Mutating a nanobody against a Gloeothece DUF5678 protein

The target is a DUF5678 domain-containing protein from Gloeothece: MFAHNTDLYNSHEVDEKIRKIAEAAIEKDKLTEEQEEKLKKLYFQYVGEEEYYYGKRQEESFNKNLPILIKQYSGKYVLFEDGKVIDYDLDEDTLLDRVEETDFYQSRNAIYVRQVPQYTL

The starting binder is a 118-residue nanobody: QVQLQESGGGLVQAGGSLRLSCAASAALSEFFYMGWYRQAPGKERAAAAAALGNGTTSAADSVKGRFTISRDNAKNTVYLQMNSLKPEDTAVYYCAAILIFDLGVVYWGQGTQVTVSS

Predicted complex (target, then binder):
Amino acid sequence: MFAHNTDLYNSHEVDEKIRKIAEAAIEKDKLTEEQEEKLKKLYFQYVGEEEYYYGKRQEESFNKNLPILIKQYSGKYVLFEDGKVIDYDLDEDTLLDRVEETDFYQSRNAIYVRQVPQYTL
Amino acid sequence: QVQLQESGGGLVQAGGSLRLSCAASAALSEFFYMGWYRQAPGKERAAAAAALGNGTTSAADSVKGRFTISRDNAKNTVYLQMNSLKPEDTAVYYCAAILIFDLGVVYWGQGTQVTVSS
């Protein structure tokens, strides 16, 4: 997932807070609902709330469509939205450079790009 | 449901090196956090090294300069390169991870034994 407006915060300070909460939760084998909400709020400061839920929706859809994606796009990077491959390339940077100039990219606050695995895990 | 599988542990002499692997059943881009933990006999499990989804890494003070975490996205695998090993590094090493879009769940591997002889 790539959010357009990612320079809102000091990334080192946010990374340190995120890491500490994650490690405290991992040591207890489970995140409480309170810890999960705290991690989400910190992550929202980094990425944006709407962008987080956009990415979550796209990842769920990508995983649901994975068998079809493997048949058609194995090993390729795909620009993906709601079950549809919008564009693809063997090289991630080439795809992103092309996508950044499109109306698709400029009409959205975030995009979802993933490499399609070559084998089902 | 994500599975993590550690490998690469074993017996090594002090001053030696090992590389541990943590193979994931999901793409590494799905993880918010991946870390290596270790538990020595009679001690609590403690963080050794970690990577965030954005590529930022960290290491515990006791292993800084000796242990390095890295990744191979094509193989869905995270590595722990352990150099200048000491008997104090003897422990079961575990891989742990948290998914970006399911922050309420912690995934653990089964562990791999590292034994450093003097």

The site is mostly helical. The binder's CDR1 and CDR3 loops cover the target's nonpolar Ile18, Ala22, Ile26, Leu39 and Tyr43, CDR3 also reaches the stretch from Tyr52 to Glu59, and CDR2 meets Asp15. Numbering is sequential along each chain and follows no antibody scheme. Every structure and binding effect described here is computed, not measured.

Would mutating the binder's glutamate 30 to glycine change how it binds? Yes, it is predicted to bind more strongly, and it becomes the incumbent, the design on which later steps build. In CDR1, Glu30 forms a salt bridge with target Arg114 but lies near the like-charged Glu59. Glycine gives up both contacts, while binder Ser29 gains a hydrogen bond to Glu59. In this setting, relief from repulsion may outweigh the lost bridge.

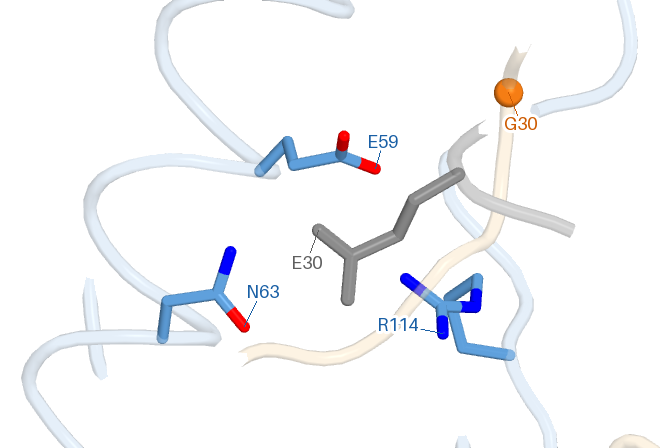
Glutamate 30 to glycine near target Glu59, Asn63 and Arg114, with the old side chain gray, the new orange and the target's residues blue. These views use one predicted model apiece and draw its polar contacts as dashes; a bond that most other predictions lack is treated as absent in the text.

Do leucine 28 to proline, alanine 96 to proline and phenylalanine 101 to tyrosine together reduce affinity? No, predicted affinity is about the same, and the incumbent stays. Pro28 adds a backbone hydrogen bond to target Arg114. In CDR3, Pro96 still rests on target Ile26, and Tyr101 keeps the aromatic contact with Tyr52, Gly55, Lys56 and Glu59, which may be why little shifts.

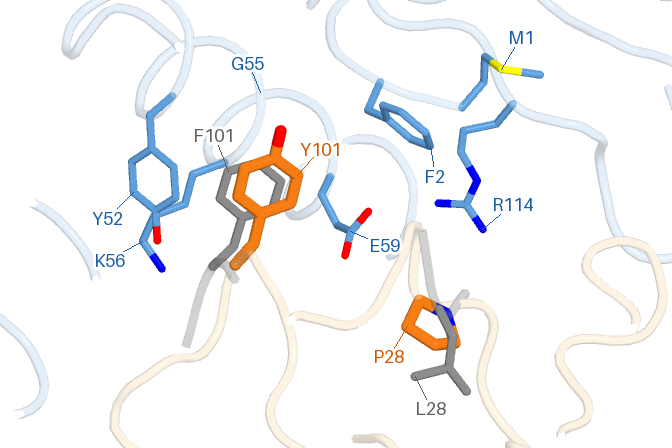
Phenylalanine 101 to tyrosine and leucine 28 to proline, with target Tyr52, Lys56, Glu59 and Arg114.

Should serine 29 to histidine with isoleucine 98 to tyrosine be a priority to make? No, predicted binding falls far below the incumbent's. His29 loses the hydrogen bond to target Glu59, and Tyr98 in CDR3 trades target Ile26 for Leu39. The ring may be too bulky there, but either mutation could be responsible.

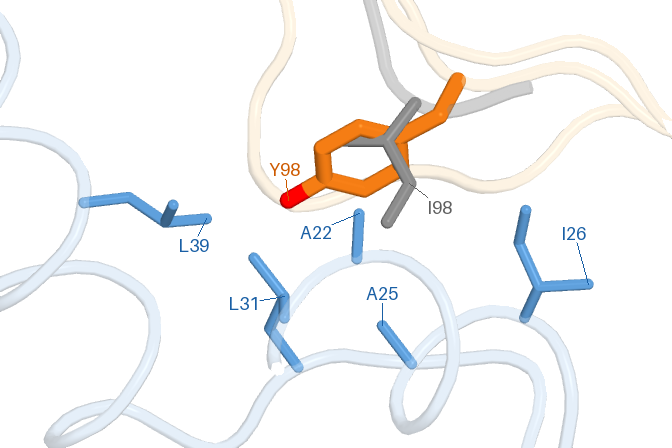
Isoleucine 98 to tyrosine, with target Ala22, Ile26, Leu31 and Leu39.

Is it favorable to combine leucine 28 to alanine, serine 29 to tyrosine and phenylalanine 101 to serine? No, modelled binding is far worse, and the binder cannot be placed reliably. Serine probably cannot replace the broad ring lying against target Tyr52 and Gly55, although this step does not separate that loss from the CDR1 mutations.

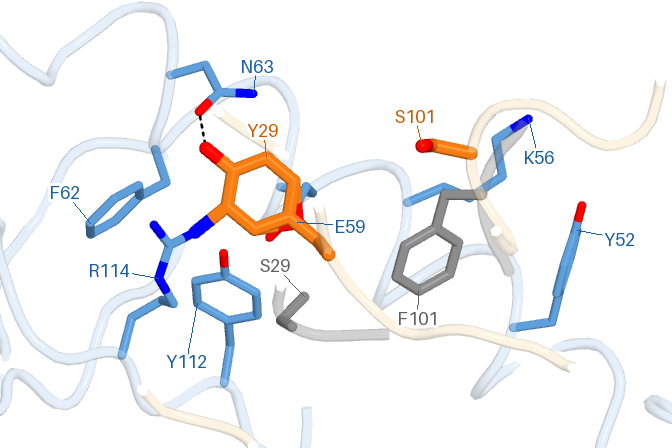
Serine 29 to tyrosine and phenylalanine 101 to serine, with target Tyr52, Lys56, Glu59 and Arg114.

Is the binder improved by glycine 104 to leucine? It appears not, as computed binding worsens greatly. This CDR3 glycine only grazes target Glu36. Leucine presses against it, but binder Phe32 leaves target Tyr43 and binder Ile98 leaves target Leu31. A greasy side chain is a poor partner for a carboxylate, and the loop may need glycine's flexibility.

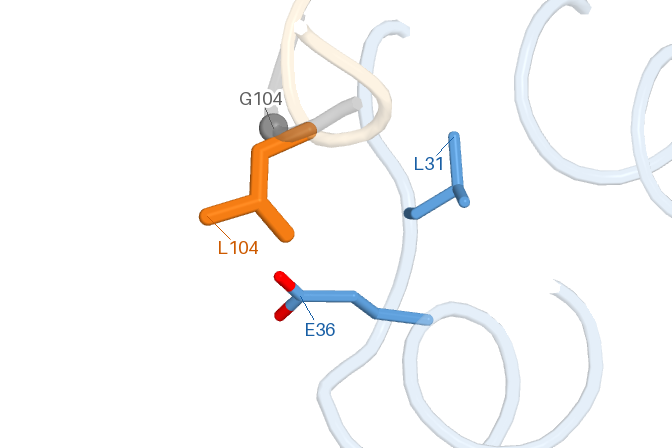
Glycine 104 to leucine, with target Leu31 and Glu36.

Would you keep valine 106 to alanine or drop it? Drop it, since binding is expected to suffer. Val106 in CDR3 spans target Ala25, Ile26, Asp29 and Lys30, whereas alanine reaches only Ile26. The position seems to need enough nonpolar bulk to cover the end of this helix.

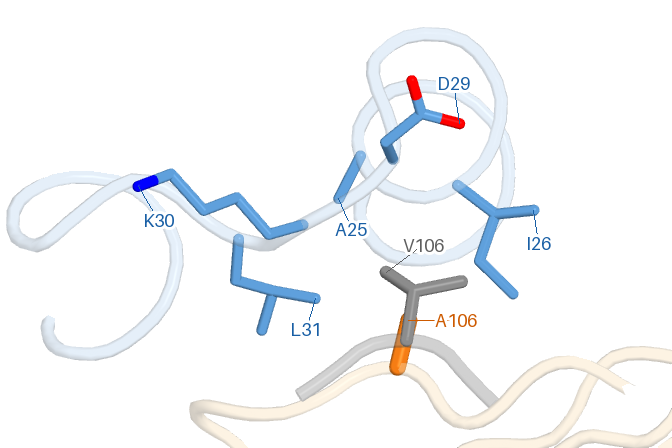
Valine 106 to alanine, with target Ala25, Ile26, Asp29 and Lys30.

Would asparagine 54 to aspartate make the design bind differently from the incumbent? Yes, more weakly, by prediction. Asn54 in CDR2 hydrogen-bonds to target Asp15. Aspartate bonds to target His12 instead and puts a negative charge beside Asp15, so repulsion is a likely cost. Binder Phe32 also loses target Leu39 and Tyr43.

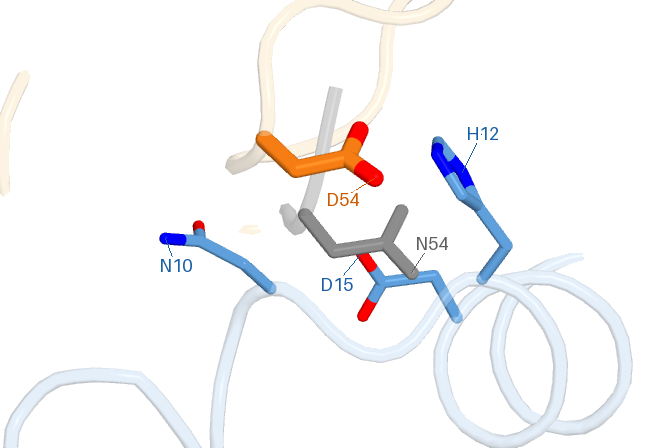
Asparagine 54 to aspartate, with target Asn10, His12 and Asp15.

Does serine 58 to glycine reduce affinity? Yes, computed affinity drops. Ser58 in CDR2 only brushes target Arg19, and glycine makes no lasting contact. Losses elsewhere, including the hydrogen bond from binder Tyr33 to target Glu23, suggest that a looser backbone may unsettle the fit.

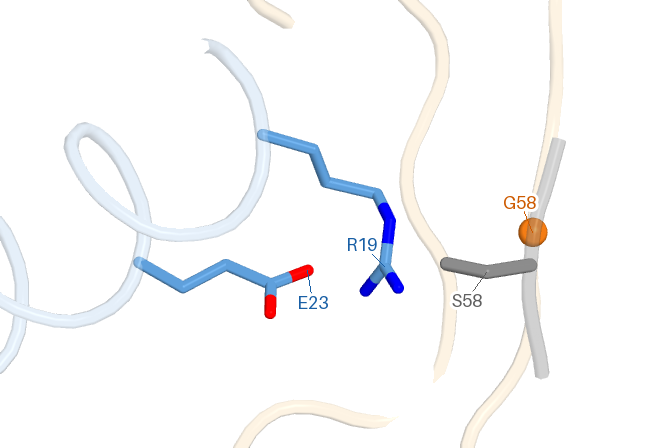
Serine 58 to glycine, with target Arg19 and Glu23.

Does glycine 30 to serine deserve priority? No, predicted binding falls. Where glycine has no steady partner, serine hydrogen-bonds to target Glu59 and Asn63. However, binder Ser29 loses its own bond to Glu59, and binder Ile100 stops packing against target Tyr52. The new bonds may not repay what they displace.

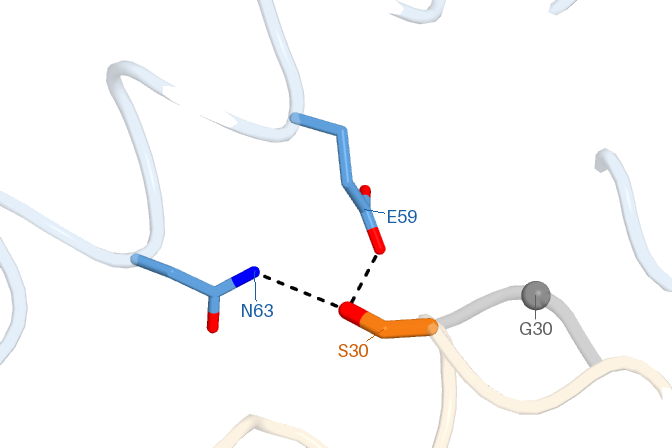
Glycine 30 to serine, with target Glu59 and Asn63.

Could you say whether alanine 26 to glycine is favorable? It is predicted to be unfavorable. Ala26 in CDR1 lightly touches target Asn63 and Leu66, and glycine holds neither. So small a difference in contacts does not explain the result.

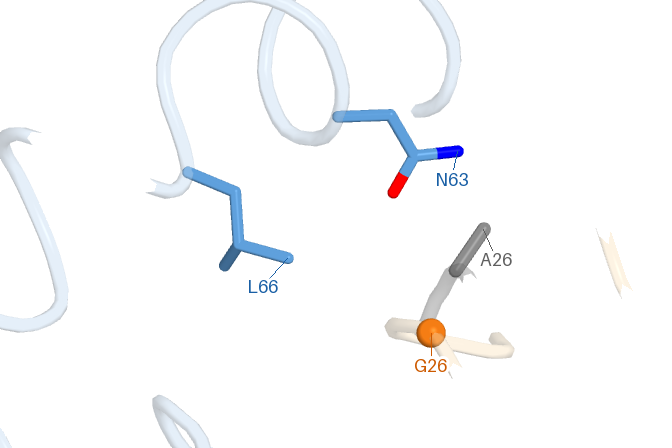
Alanine 26 to glycine, with target Asn63 and Leu66.

Is the binder improved by leucine 28 to phenylalanine, tyrosine 33 to methionine and glycine 104 to serine? It appears not: modelled binding is far worse, with no dependable bound arrangement. The incumbent's Tyr33 lies along target Arg19, Ala22, Glu23 and Ile26 and hydrogen-bonds to Glu23. Methionine has neither ring nor hydroxyl, a plausible cost, but the other mutations may share the blame.

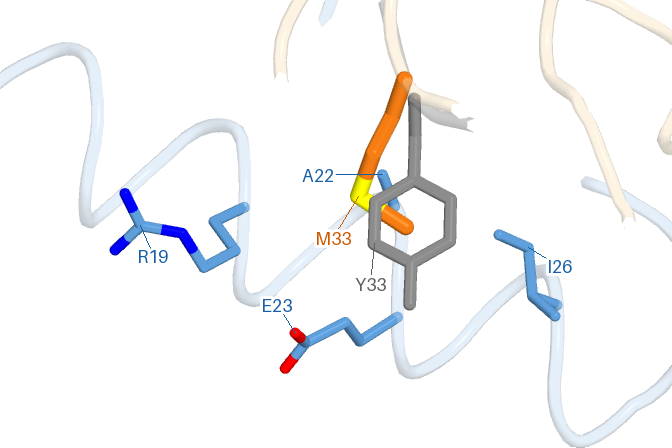
Tyrosine 33 to methionine, with target Arg19, Ala22, Glu23 and Ile26.

Would you keep or drop phenylalanine 32 to leucine with valine 106 to isoleucine? Keep the pair, as predicted binding improves and this becomes the incumbent. Leu32 in CDR1 meets target Ile18, Leu39 and Tyr43, just as phenylalanine does. Ile106 retains valine's partners and extends to target Leu31. Both may fit their nonpolar surroundings more snugly, though this step cannot divide the credit.

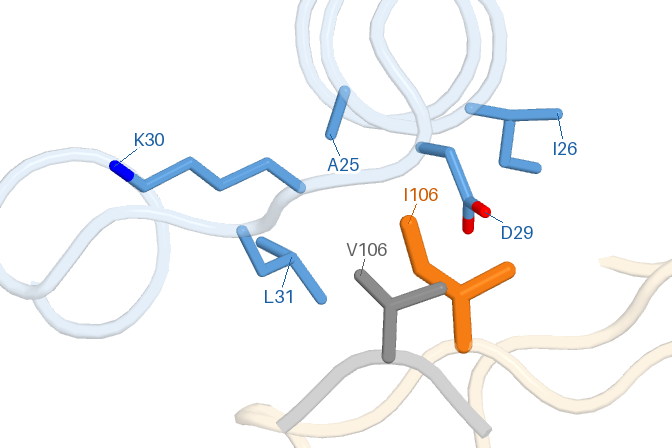
Valine 106 to isoleucine, with target Ala25, Ile26, Asp29, Lys30 and Leu31.

Would glycine 30 to glutamate, threonine 56 to serine and valine 105 to proline alter binding? Yes, it is predicted to strengthen, and all three pass into the new incumbent. Glu30 regains its salt bridge to target Arg114, along with its closeness to Glu59. Ser56 keeps the hydrogen bond to target Asp15 and now nestles against it. Pro105, like valine, hardly meets target Leu31, but it may stiffen CDR3, where Leu103 regains target Glu36. Since glycine beats glutamate when tested alone, the gain may come from the other mutations or the changed surroundings.

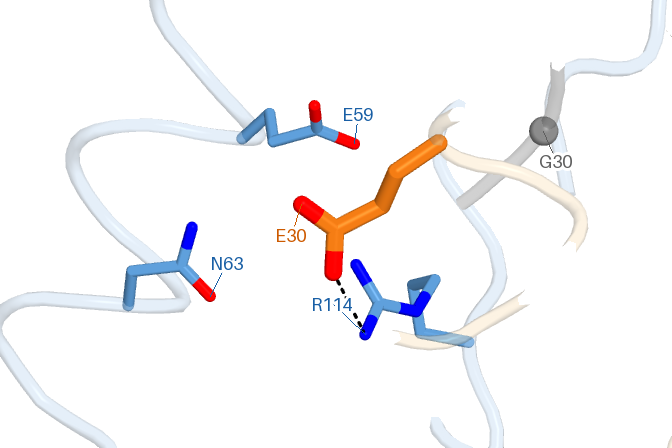
Glycine 30 to glutamate, with target Glu59, Asn63 and Arg114.

Do serine 58 to arginine, phenylalanine 101 to lysine and isoleucine 106 to arginine reduce affinity? Yes, computed affinity falls sharply, and no trustworthy structure of the complex emerges. In the incumbent these positions touch target Arg19, Lys56 and Lys30, respectively. Each mutation would therefore bring like charges together, and two remove nonpolar side chains. Repulsion and lost packing probably both contribute.

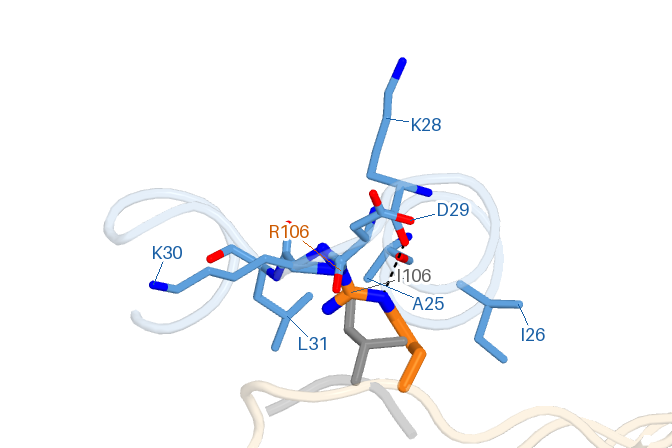
Isoleucine 106 to arginine, with target Ile26, Lys28, Asp29 and Lys30.

Should leucine 32 to phenylalanine be prioritized? No, binding is expected to weaken. Both side chains touch target Ile18, Leu39 and Tyr43, but with the ring present, binder Leu103 loses target Leu39 and binder Leu52 loses target Arg19. This step isolates position 32 and suggests that the smaller leucine lets the rest of the interface settle.

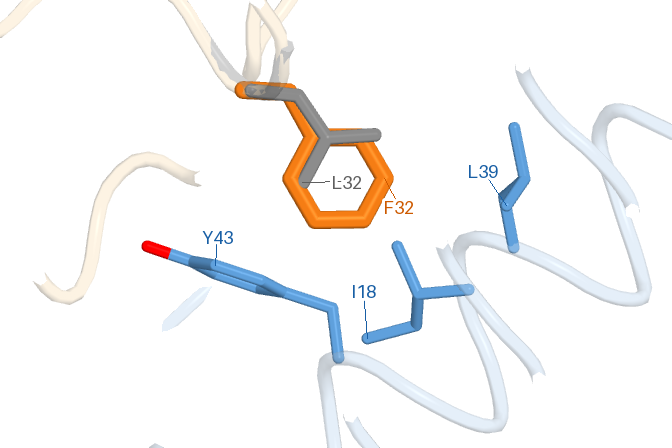
Leucine 32 to phenylalanine, with target Ile18, Leu39 and Tyr43.

Is the binder improved by tyrosine 33 to serine, leucine 52 to valine and proline 105 to phenylalanine? It appears not, since predicted binding worsens. Ser33 gives up target Glu23 and Ile26 and scarcely reaches Ala22. Val52 adds target Ile18, but nearby binder Asn54 loses its bond to target Asp15, and Phe105 only skims target Leu31. Losing the tyrosine is a likely cause, though it is not tested alone.

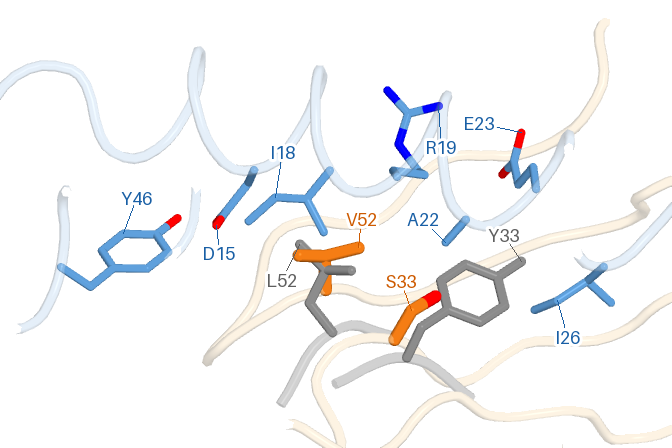
Leucine 52 to valine and tyrosine 33 to serine, with target Asp15, Ile18, Arg19, Ala22 and Glu23.

The best design carries Leu32, Ser56, Pro105 and Ile106, with the original Glu30 restored. Its interface is modelled with confidence, and it is predicted to bind far better than the start. Its sequence is: QVQLQESGGGLVQAGGSLRLSCAASAALSEFLYMGWYRQAPGKERAAAAAALGNGSTSAADSVKGRFTISRDNAKNTVYLQMNSLKPEDTAVYYCAAILIFDLGPIYWGQGTQVTVSS

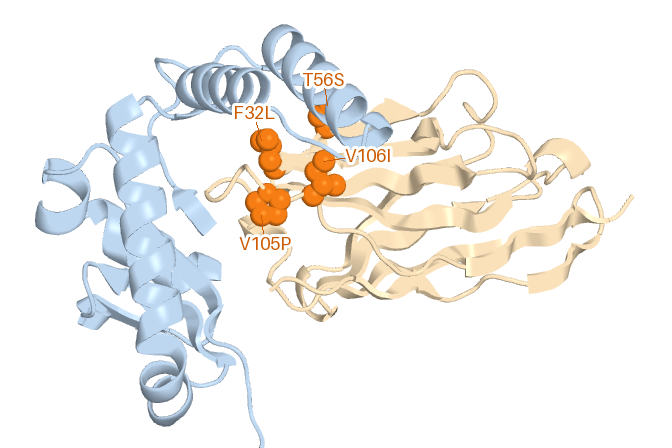
The whole final complex, with the target pale blue, the binder pale orange and the side chains that differ from the start as orange spheres.

Against this target, the predictions favor medium-sized nonpolar side chains on the helices: binder Leu32 against Ile18, Leu39 and Tyr43, and binder Ile98 and Ile106 around Ile26. They also favor aromatic rings at binder positions 33 and 101, although that evidence comes only from combined mutations. Beside target Asp15, they favor neutral hydrogen-bond donors such as Asn54 and Ser56. At binder position 30, glycine or glutamate can serve, depending on the accompanying mutations.

The predictions argue against a negative charge at binder position 54, leucine at 104, alanine at 106 and glycine at 26 or 58. They also disfavor adding a set of positive charges opposite the target's Arg19, Lys30 and Lys56. A new contact tends not to help when it comes at the expense of established ones elsewhere.